User: The target is a cold-shock DNA-binding family protein from Alphaproteobacteria.

Target sequence: MHTGNVVWFDTRRGFGFIRPDEGADIFVHRTALERAGLATLQPDQIVFFDVEMRDGAPTATDLTALN

Starting nanobody, numbered sequentially along the chain: QVQLVESGGGLVQAGDSLRLSCAASGRSISDDTMGWFRQALGKEREFVAVIQWDGGSTYYTDSVKGRFTISRDNAKNTVYLQMNSLKPEDTAVYYCARDRGDSSDESYSIAEVFYWGQGTQVTVSS

Co-folded model of the target and the binder:
């Protein structure tokens, strides 16, 4: 499990990027928000997530946010 | 066919500036999210900067904040990356990215949400 801050998320397009506590920014797609029932993310929001490799790039999955 | 052509790369010294351009063909970029990514040798492609479809919201990866500025000129269908105070760690191929606009639940990857340019090399020597 990883922790980071949202850099940006485009609600219309359903994707964005997360800055983890260490390492490069990580791609996130809206499908990672579904279990938590989140429709979108806001810049600087603190999030918890897993990382999977998709098409050779790290991708955030199973994302949750602080209440 | 949609094409993105990057230009402005080159070999420079630490502390120098460069301005990258990305000329888009086809439909206007005015409603698209546009961005810059980079890939250093032996590393994965990483996010650098984005300018959102809403006309001006911009975001940057932390390592370039305060040094790089993304902008666009919708009349020229072109996106720019002004890179100031360049460092050796900025050495990479820089790719322009254009929002495809057709995300789906089966599109879990960065490769599937953007159209990509061919890249332009930036090399910063110490």
């Amino acid at each position: 499990m990883h922790t980071g801050n949202v850099v940006w998320f485009d609600t219309r397009r359903g994707f964005g990027f997360i800055r983890p506590d260490e390492g490069a920014d990580i791609f996130v797609h809206r499908t990672a928000l579904e279990r938590a029932g989140l429709a979108t993310l806001q810049p600087d929001q603190i999030v918890f997530f897993d990382v999977e490799m998709r098409d050779g790039a790290p991708t955030a999955t199973d994302l949750t946010a602080l209440n | 066919q949609v094409q993105l052509v990057e230009s402005g790369g080159g070999l420079v010294q630490a502390g120098d500036s460069l301005r990258l351009s990305c000329a888009a063909s086809g439909r206007s970029i005015s409603d698209d999210t546009m961005g810059w990514f980079r890939q250093a040798l032996g590393k994965e492609r990483e996010f650098v900067a984005v300018i959102q479809w809403d006309g001006g919201s911009t975001y940057y990866t932390d390592s370039v904040k305060g040094r790089f500025t993304i902008s666009r000129d919708n009349a020229k269908n072109t996106v720019y990356l002004q890179m100031n105070s360049l460092k050796p760690e900025d050495t990479a191929v820089y790719y322009c990215a254009r929002d495809r606009g057709d995300s789906s639940d089966e599109s879990y990857s960065i490769a599937e949400v953007f159209y990509w340019g061919q890249g332009t090399q930036v090399t910063v020597s110490s």

Model: Every structure here is computed rather than measured, as is every verdict on whether a swap strengthens, weakens or preserves binding.

User: If we change the binder's serine 103 to phenylalanine, in CDR3, do we lose predicted affinity?

Model: No, predicted affinity is kept. Ser103 hydrogen-bonds to the backbone of the target's Arg13, whereas the ring rests against target His29. The binder's Ser104 and Ser107 also lose their backbone hydrogen bonds to His29, so new packing may offset lost polar contacts.

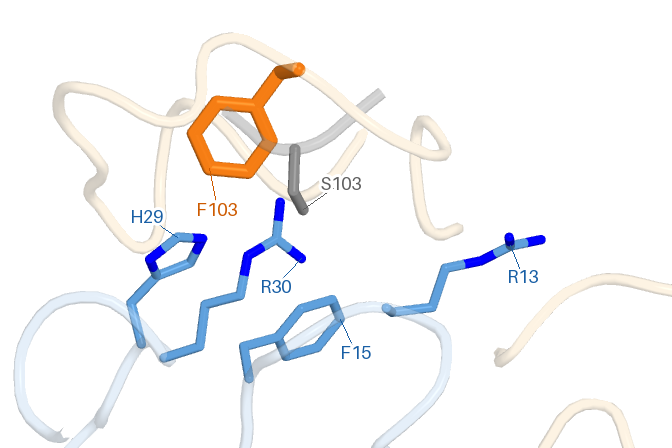
Serine 103 to phenylalanine, with the old side chain gray, the new one orange, and target Arg13, Phe15, His29 and Arg30 blue. In every panel, a dashed line is a polar contact in that particular model; the text follows the consensus of the predictions, so the two can differ.

User: Predict the consequence of glutamate 112 to phenylalanine, also in CDR3, for target engagement.

Model: Probably no change in engagement. Glu112 sits near another negative charge, the target's Asp55, and phenylalanine replaces that pairing with packing. But the same two hydrogen bonds to His29 disappear, and the binder's Tyr108 shifts from target Arg54 to His29, perhaps cancelling any benefit.

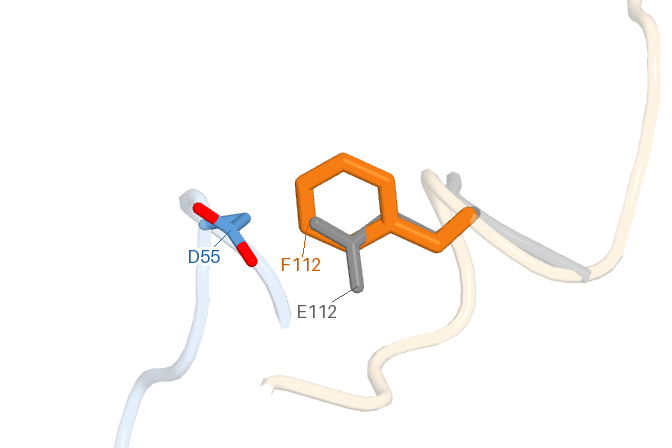
Glutamate 112 to phenylalanine, with target Asp55.

User: Does phenylalanine 114 to asparagine, in CDR3, sacrifice predicted binding strength?

Model: Yes, predicted strength is sacrificed. Phe114 lies against the target's Phe15, an exposed aromatic on a strand. The small, polar asparagine hardly reaches it, which suggests that covering this ring matters.

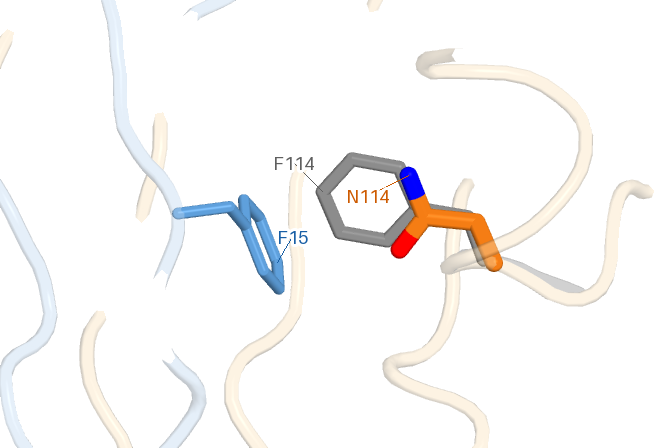
Phenylalanine 114 to asparagine, with target Phe15.

User: If we change serine 103 to glutamine, is affinity expected to drop?

Model: No, it is expected to hold. Glutamine keeps the hydrogen bond to target Arg13's backbone and adds packing against that residue, while the binder's Ser104 loses its bond to His29. The working design is still the starting sequence.

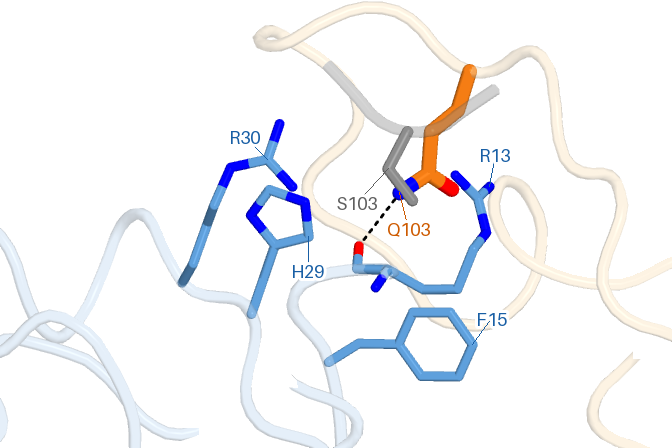
Serine 103 to glutamine, with target Arg13, Phe15, His29 and Arg30.

User: Predict engagement after glutamine 52 to histidine in CDR2, plus aspartate 99 to asparagine and aspartate 105 to threonine in CDR3.

Model: Probably far weaker engagement, with no reliable placement of the binder. Beforehand, Gln52 only grazes target Trp8, Phe9 and Asp10, Asp105 leans on target Thr31, and Asp99 forms a salt bridge with target Arg13. Neutralizing Asp99 is a plausible cause, but the three swaps cannot be separated.

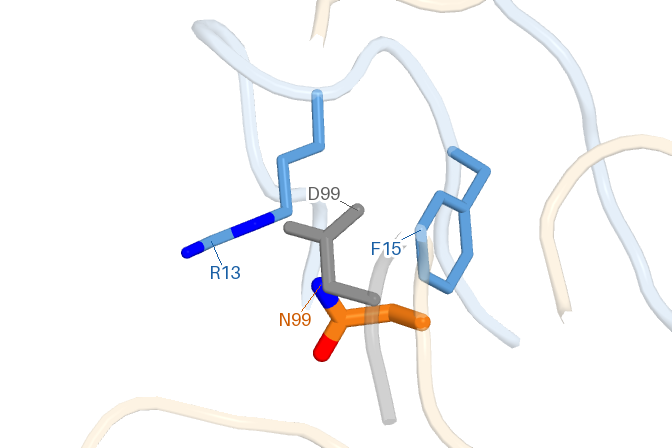
Aspartate 99 to asparagine, with target Arg13 and Phe15.

User: Does phenylalanine 114 to isoleucine cost modelled binding strength?

Model: Yes, modelled strength falls. Isoleucine still contacts target Phe15, though the binder's framework Glu44 comes away from target Pro58. Hydrophobicity alone seems insufficient here, and a flat ring may cover Phe15 better than a branched chain.

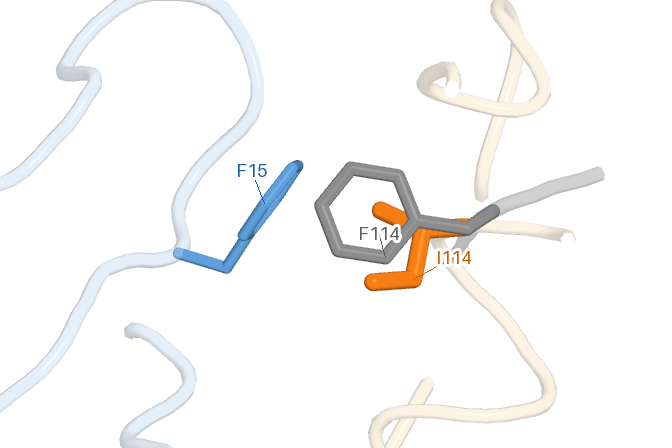
Phenylalanine 114 to isoleucine, with target Phe15.

User: If we change tyrosine 108 to arginine, in CDR3, do we lose predicted affinity?

Model: No, the prediction is about the same. Tyr108 touches the target's Thr31 and Arg54. Arginine keeps only the Arg54 contact and brings two positive charges together, so the contacts don't explain why it is tolerated.

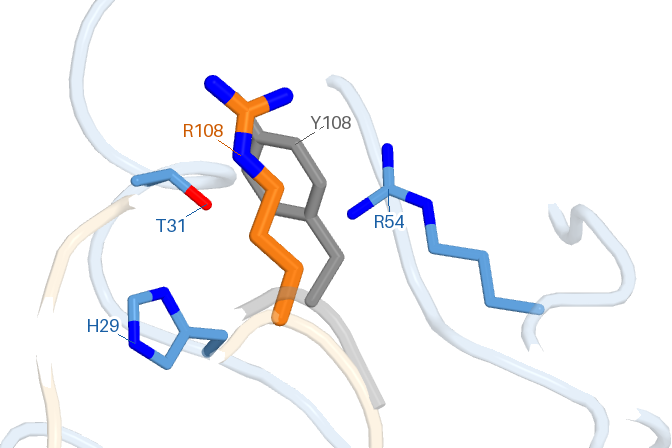
Tyrosine 108 to arginine, with target His29, Thr31 and Arg54.

User: Predict the consequence of phenylalanine 114 to threonine.

Model: Probably weaker engagement. Threonine makes no lasting contact with Phe15 or any other target residue, and the binder's Glu44 and Ser104 lose their contacts with Pro58 and His29. All three smaller, non-aromatic replacements point to the value of the ring, so Phe114 stays.

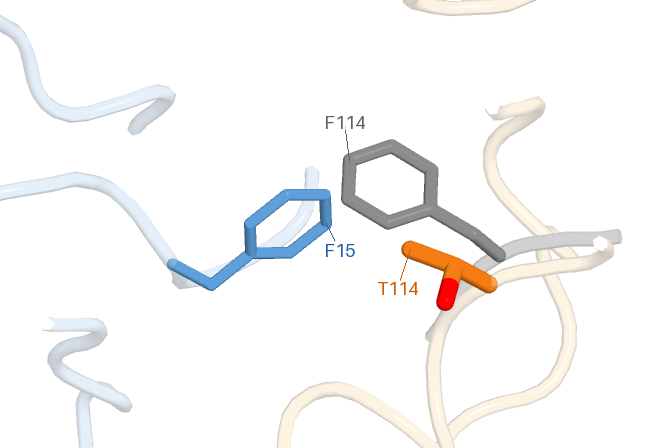
Phenylalanine 114 to threonine, with target Phe15.

User: In CDR3, do aspartate 99 to glutamine, tyrosine 108 to glutamine and isoleucine 110 to tryptophan together sacrifice predicted strength?

Model: Yes, the predicted loss is large. Gln99 still touches target Arg13 but cannot form the salt bridge. Gln108 keeps target Thr31 and hydrogen-bonds to Arg54. Ile110 sits against target Phe17 and Phe27, whereas tryptophan leaves Phe17 and reaches Ala57. The missing charge or the extra bulk could be responsible, but neither is isolated.

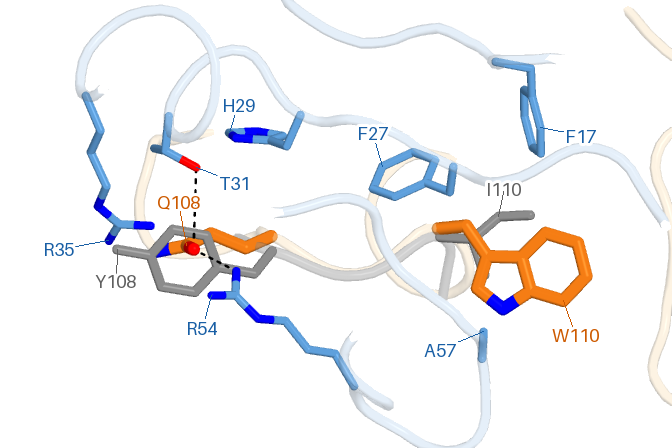
Tyrosine 108 to glutamine and isoleucine 110 to tryptophan, with target residues including Phe17, Phe27, Thr31, Arg54 and Ala57.

User: If we change alanine 111 to tyrosine, in CDR3, does computed affinity fall?

Model: No, computed affinity rises. Ala111 has no consistent target contact, while tyrosine brushes the target's Asp55 and Ala57. The neighbouring Ile110 now also meets Ala57, although Ser104 loses its bond to His29. The ring's own contacts are light, so it may help by settling the loop. Tyr111 joins the working design.

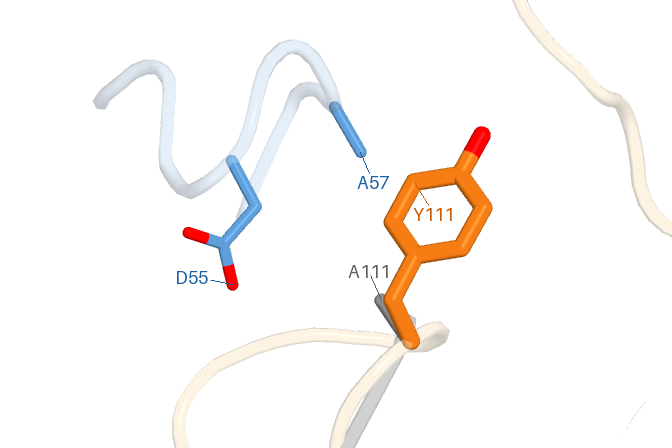
Alanine 111 to tyrosine, with target Asp55 and Ala57.

User: Predict the effect of tyrosine 59 to lysine in CDR2, with serine 107 to isoleucine and phenylalanine 114 to tryptophan in CDR3.

Model: Probably much weaker engagement than the working design. Tyr59 spans the target's Val7, Trp8 and Pro43, but lysine retains only Trp8. Position 107 skims target His29 either way, and Trp114 keeps Phe15 while adding Trp8. Elsewhere, the binder's Asp99 leaves Phe15 and Ile110 leaves Ala57. Losing tyrosine's broad coverage may hurt, though no single swap can be blamed.

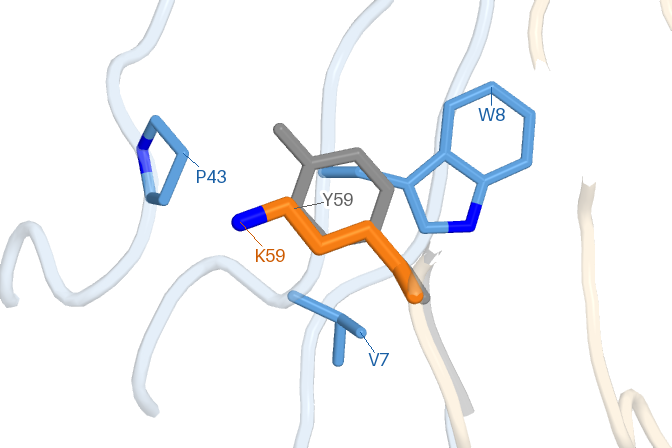
Tyrosine 59 to lysine, with target Val7, Trp8 and Pro43.

User: Do valine 50 to isoleucine in CDR2, serine 103 to isoleucine and glutamate 112 to tyrosine sacrifice expected strength?

Model: Yes, expected strength declines. Ile50 contacts target Trp8 as valine does, Ile103 gives up serine's faint contacts with target Arg13 and Arg30, and Tyr112 rests on target Asp55. Meanwhile, the binder's Phe47, Tyr59 and Tyr108 lose Trp8, Pro43 and Arg54, respectively. Crowding near Trp8 is one possible reading of this combined step.

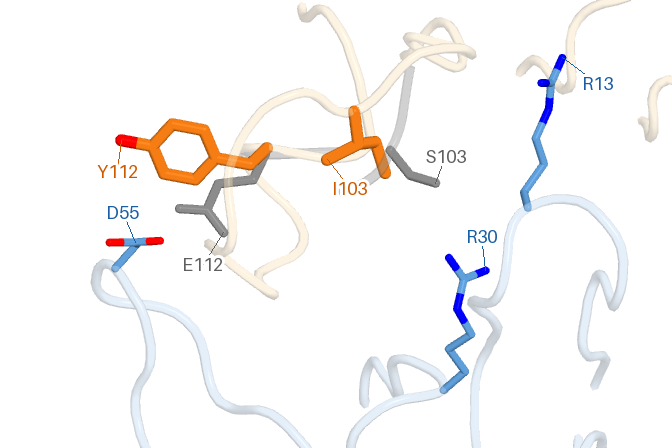
Serine 103 to isoleucine and glutamate 112 to tyrosine, with target Arg13, Arg30 and Asp55.

User: If we change serine 103 to arginine, do we lose predicted affinity?

Model: No, predicted affinity holds. Serine here lightly touches target Arg13 and Arg30, and arginine only grazes Arg30, while the binder's Asp99 slips off Phe15. With three unlike side chains tolerated singly, position 103 appears to contribute little. The swap is not carried forward.

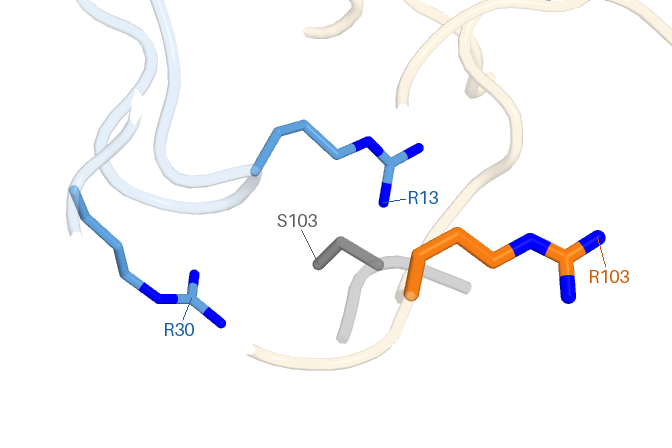
Serine 103 to arginine, with target Arg13 and Arg30.

User: Predict the consequence of isoleucine 110 to leucine for engagement.

Model: Probably stronger engagement. Both side chains contact the target's Phe17, Phe27 and Ala57, so the partners don't explain the gain. Leucine is the same size but branches farther from the backbone, which may fit this hydrophobic patch better. Leu110 joins Tyr111 in the working design.

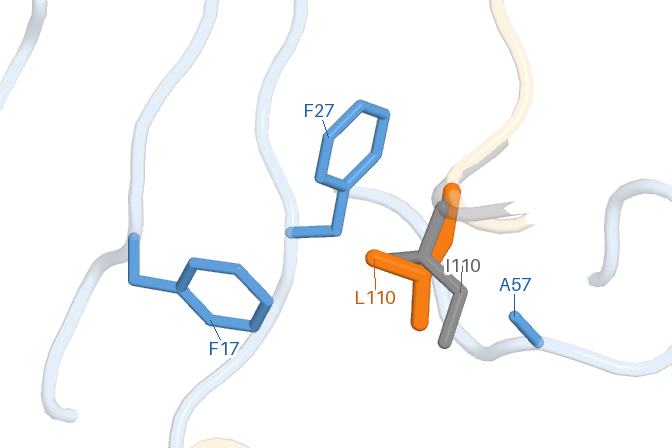
Isoleucine 110 to leucine, with target Phe17, Phe27 and Ala57.

User: Does aspartate 31 to threonine, in CDR1, sacrifice modelled strength?

Model: No, modelled strength is preserved. Asp31 has a salt bridge with target Arg12 and backbone hydrogen bonds to Arg12 and Arg13. Threonine keeps only the backbone bond to Arg12. That salt bridge seems dispensable, perhaps because water competes for it on an exposed loop. The working design keeps Asp31.

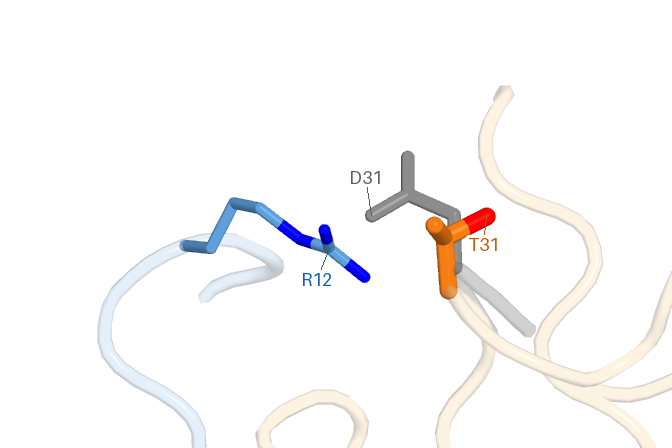
Aspartate 31 to threonine, with target Arg12.

User: If we change threonine 33 to aspartate in CDR1, serine 103 to aspartate and glutamate 112 to glycine, do we lose predicted affinity?

Model: No, we are predicted to gain it, and all three swaps are kept. Thr33 touches target Trp8 and hydrogen-bonds to target Asp10, whereas Asp33 presses against Asp10 despite their like charges. Asp103 loses the bond to target Arg13's backbone. Gly112 has no stable target contact, but removes the acid beside target Asp55, which now hydrogen-bonds to the binder's Ser107. The binder's Asp105 also leaves target Thr31 and the like-charged Glu34, and Tyr108 loses a hydrogen bond to Arg54. Reduced repulsion around CDR3 may help, but the contacts explain the gain only partly and no swap earns individual credit.

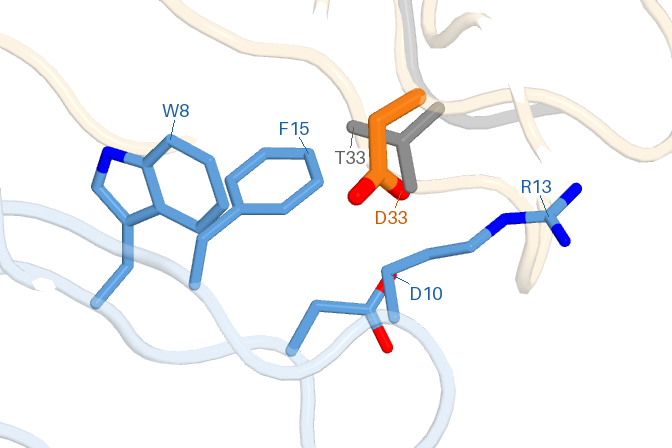
Threonine 33 to aspartate, with target Trp8, Asp10, Arg13 and Phe15.

User: Which design is best overall?

Model: The one carrying Asp33, Asp103, Leu110, Tyr111 and Gly112. It is predicted to bind far better than the start, with a confidently modelled interface.

Final sequence: QVQLVESGGGLVQAGDSLRLSCAASGRSISDDDMGWFRQALGKEREFVAVIQWDGGSTYYTDSVKGRFTISRDNAKNTVYLQMNSLKPEDTAVYYCARDRGDDSDESYSLYGVFYWGQGTQVTVSS

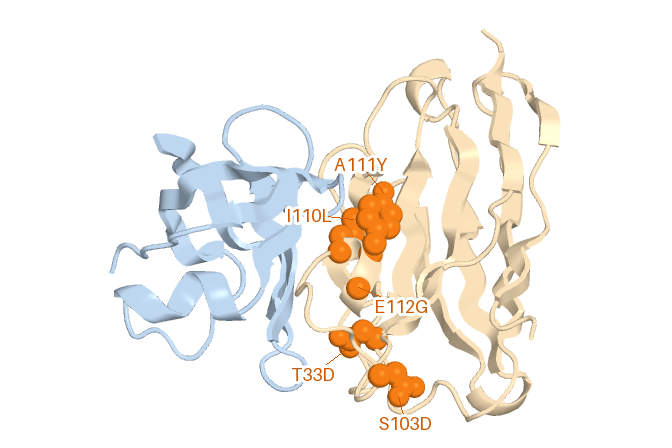
The final complex, with the target pale blue, the binder pale orange and side chains that differ from the start as orange spheres.

User: What does this target want from a binder?

Model: The predictions favor covering its exposed aromatics with well-fitted hydrophobic side chains: the binder's Phe114 on target Phe15, and Leu110 on Phe17, Phe27 and Ala57, with Tyr111 alongside. The binder's Phe37, Phe47, Val50, Tyr59 and Val113 complete the cover over target Trp8, Phe15, Phe17 and Phe27, though none is tested alone.

Around that core, the modelled complex pairs the binder's Asp32 and Asp99 with target Arg13 and Asp62 with Arg19, while Ser107 and Ser109 hydrogen-bond to Asp55. Binder positions 31, 103, 108 and 112 tolerate the single swaps tried.

The predictions argue most clearly against a smaller, non-aromatic residue at 114. They also suggest caution about neutralizing Asp99, replacing Tyr59 or adding bulk at 50 or 110, although that evidence comes only from combined swaps.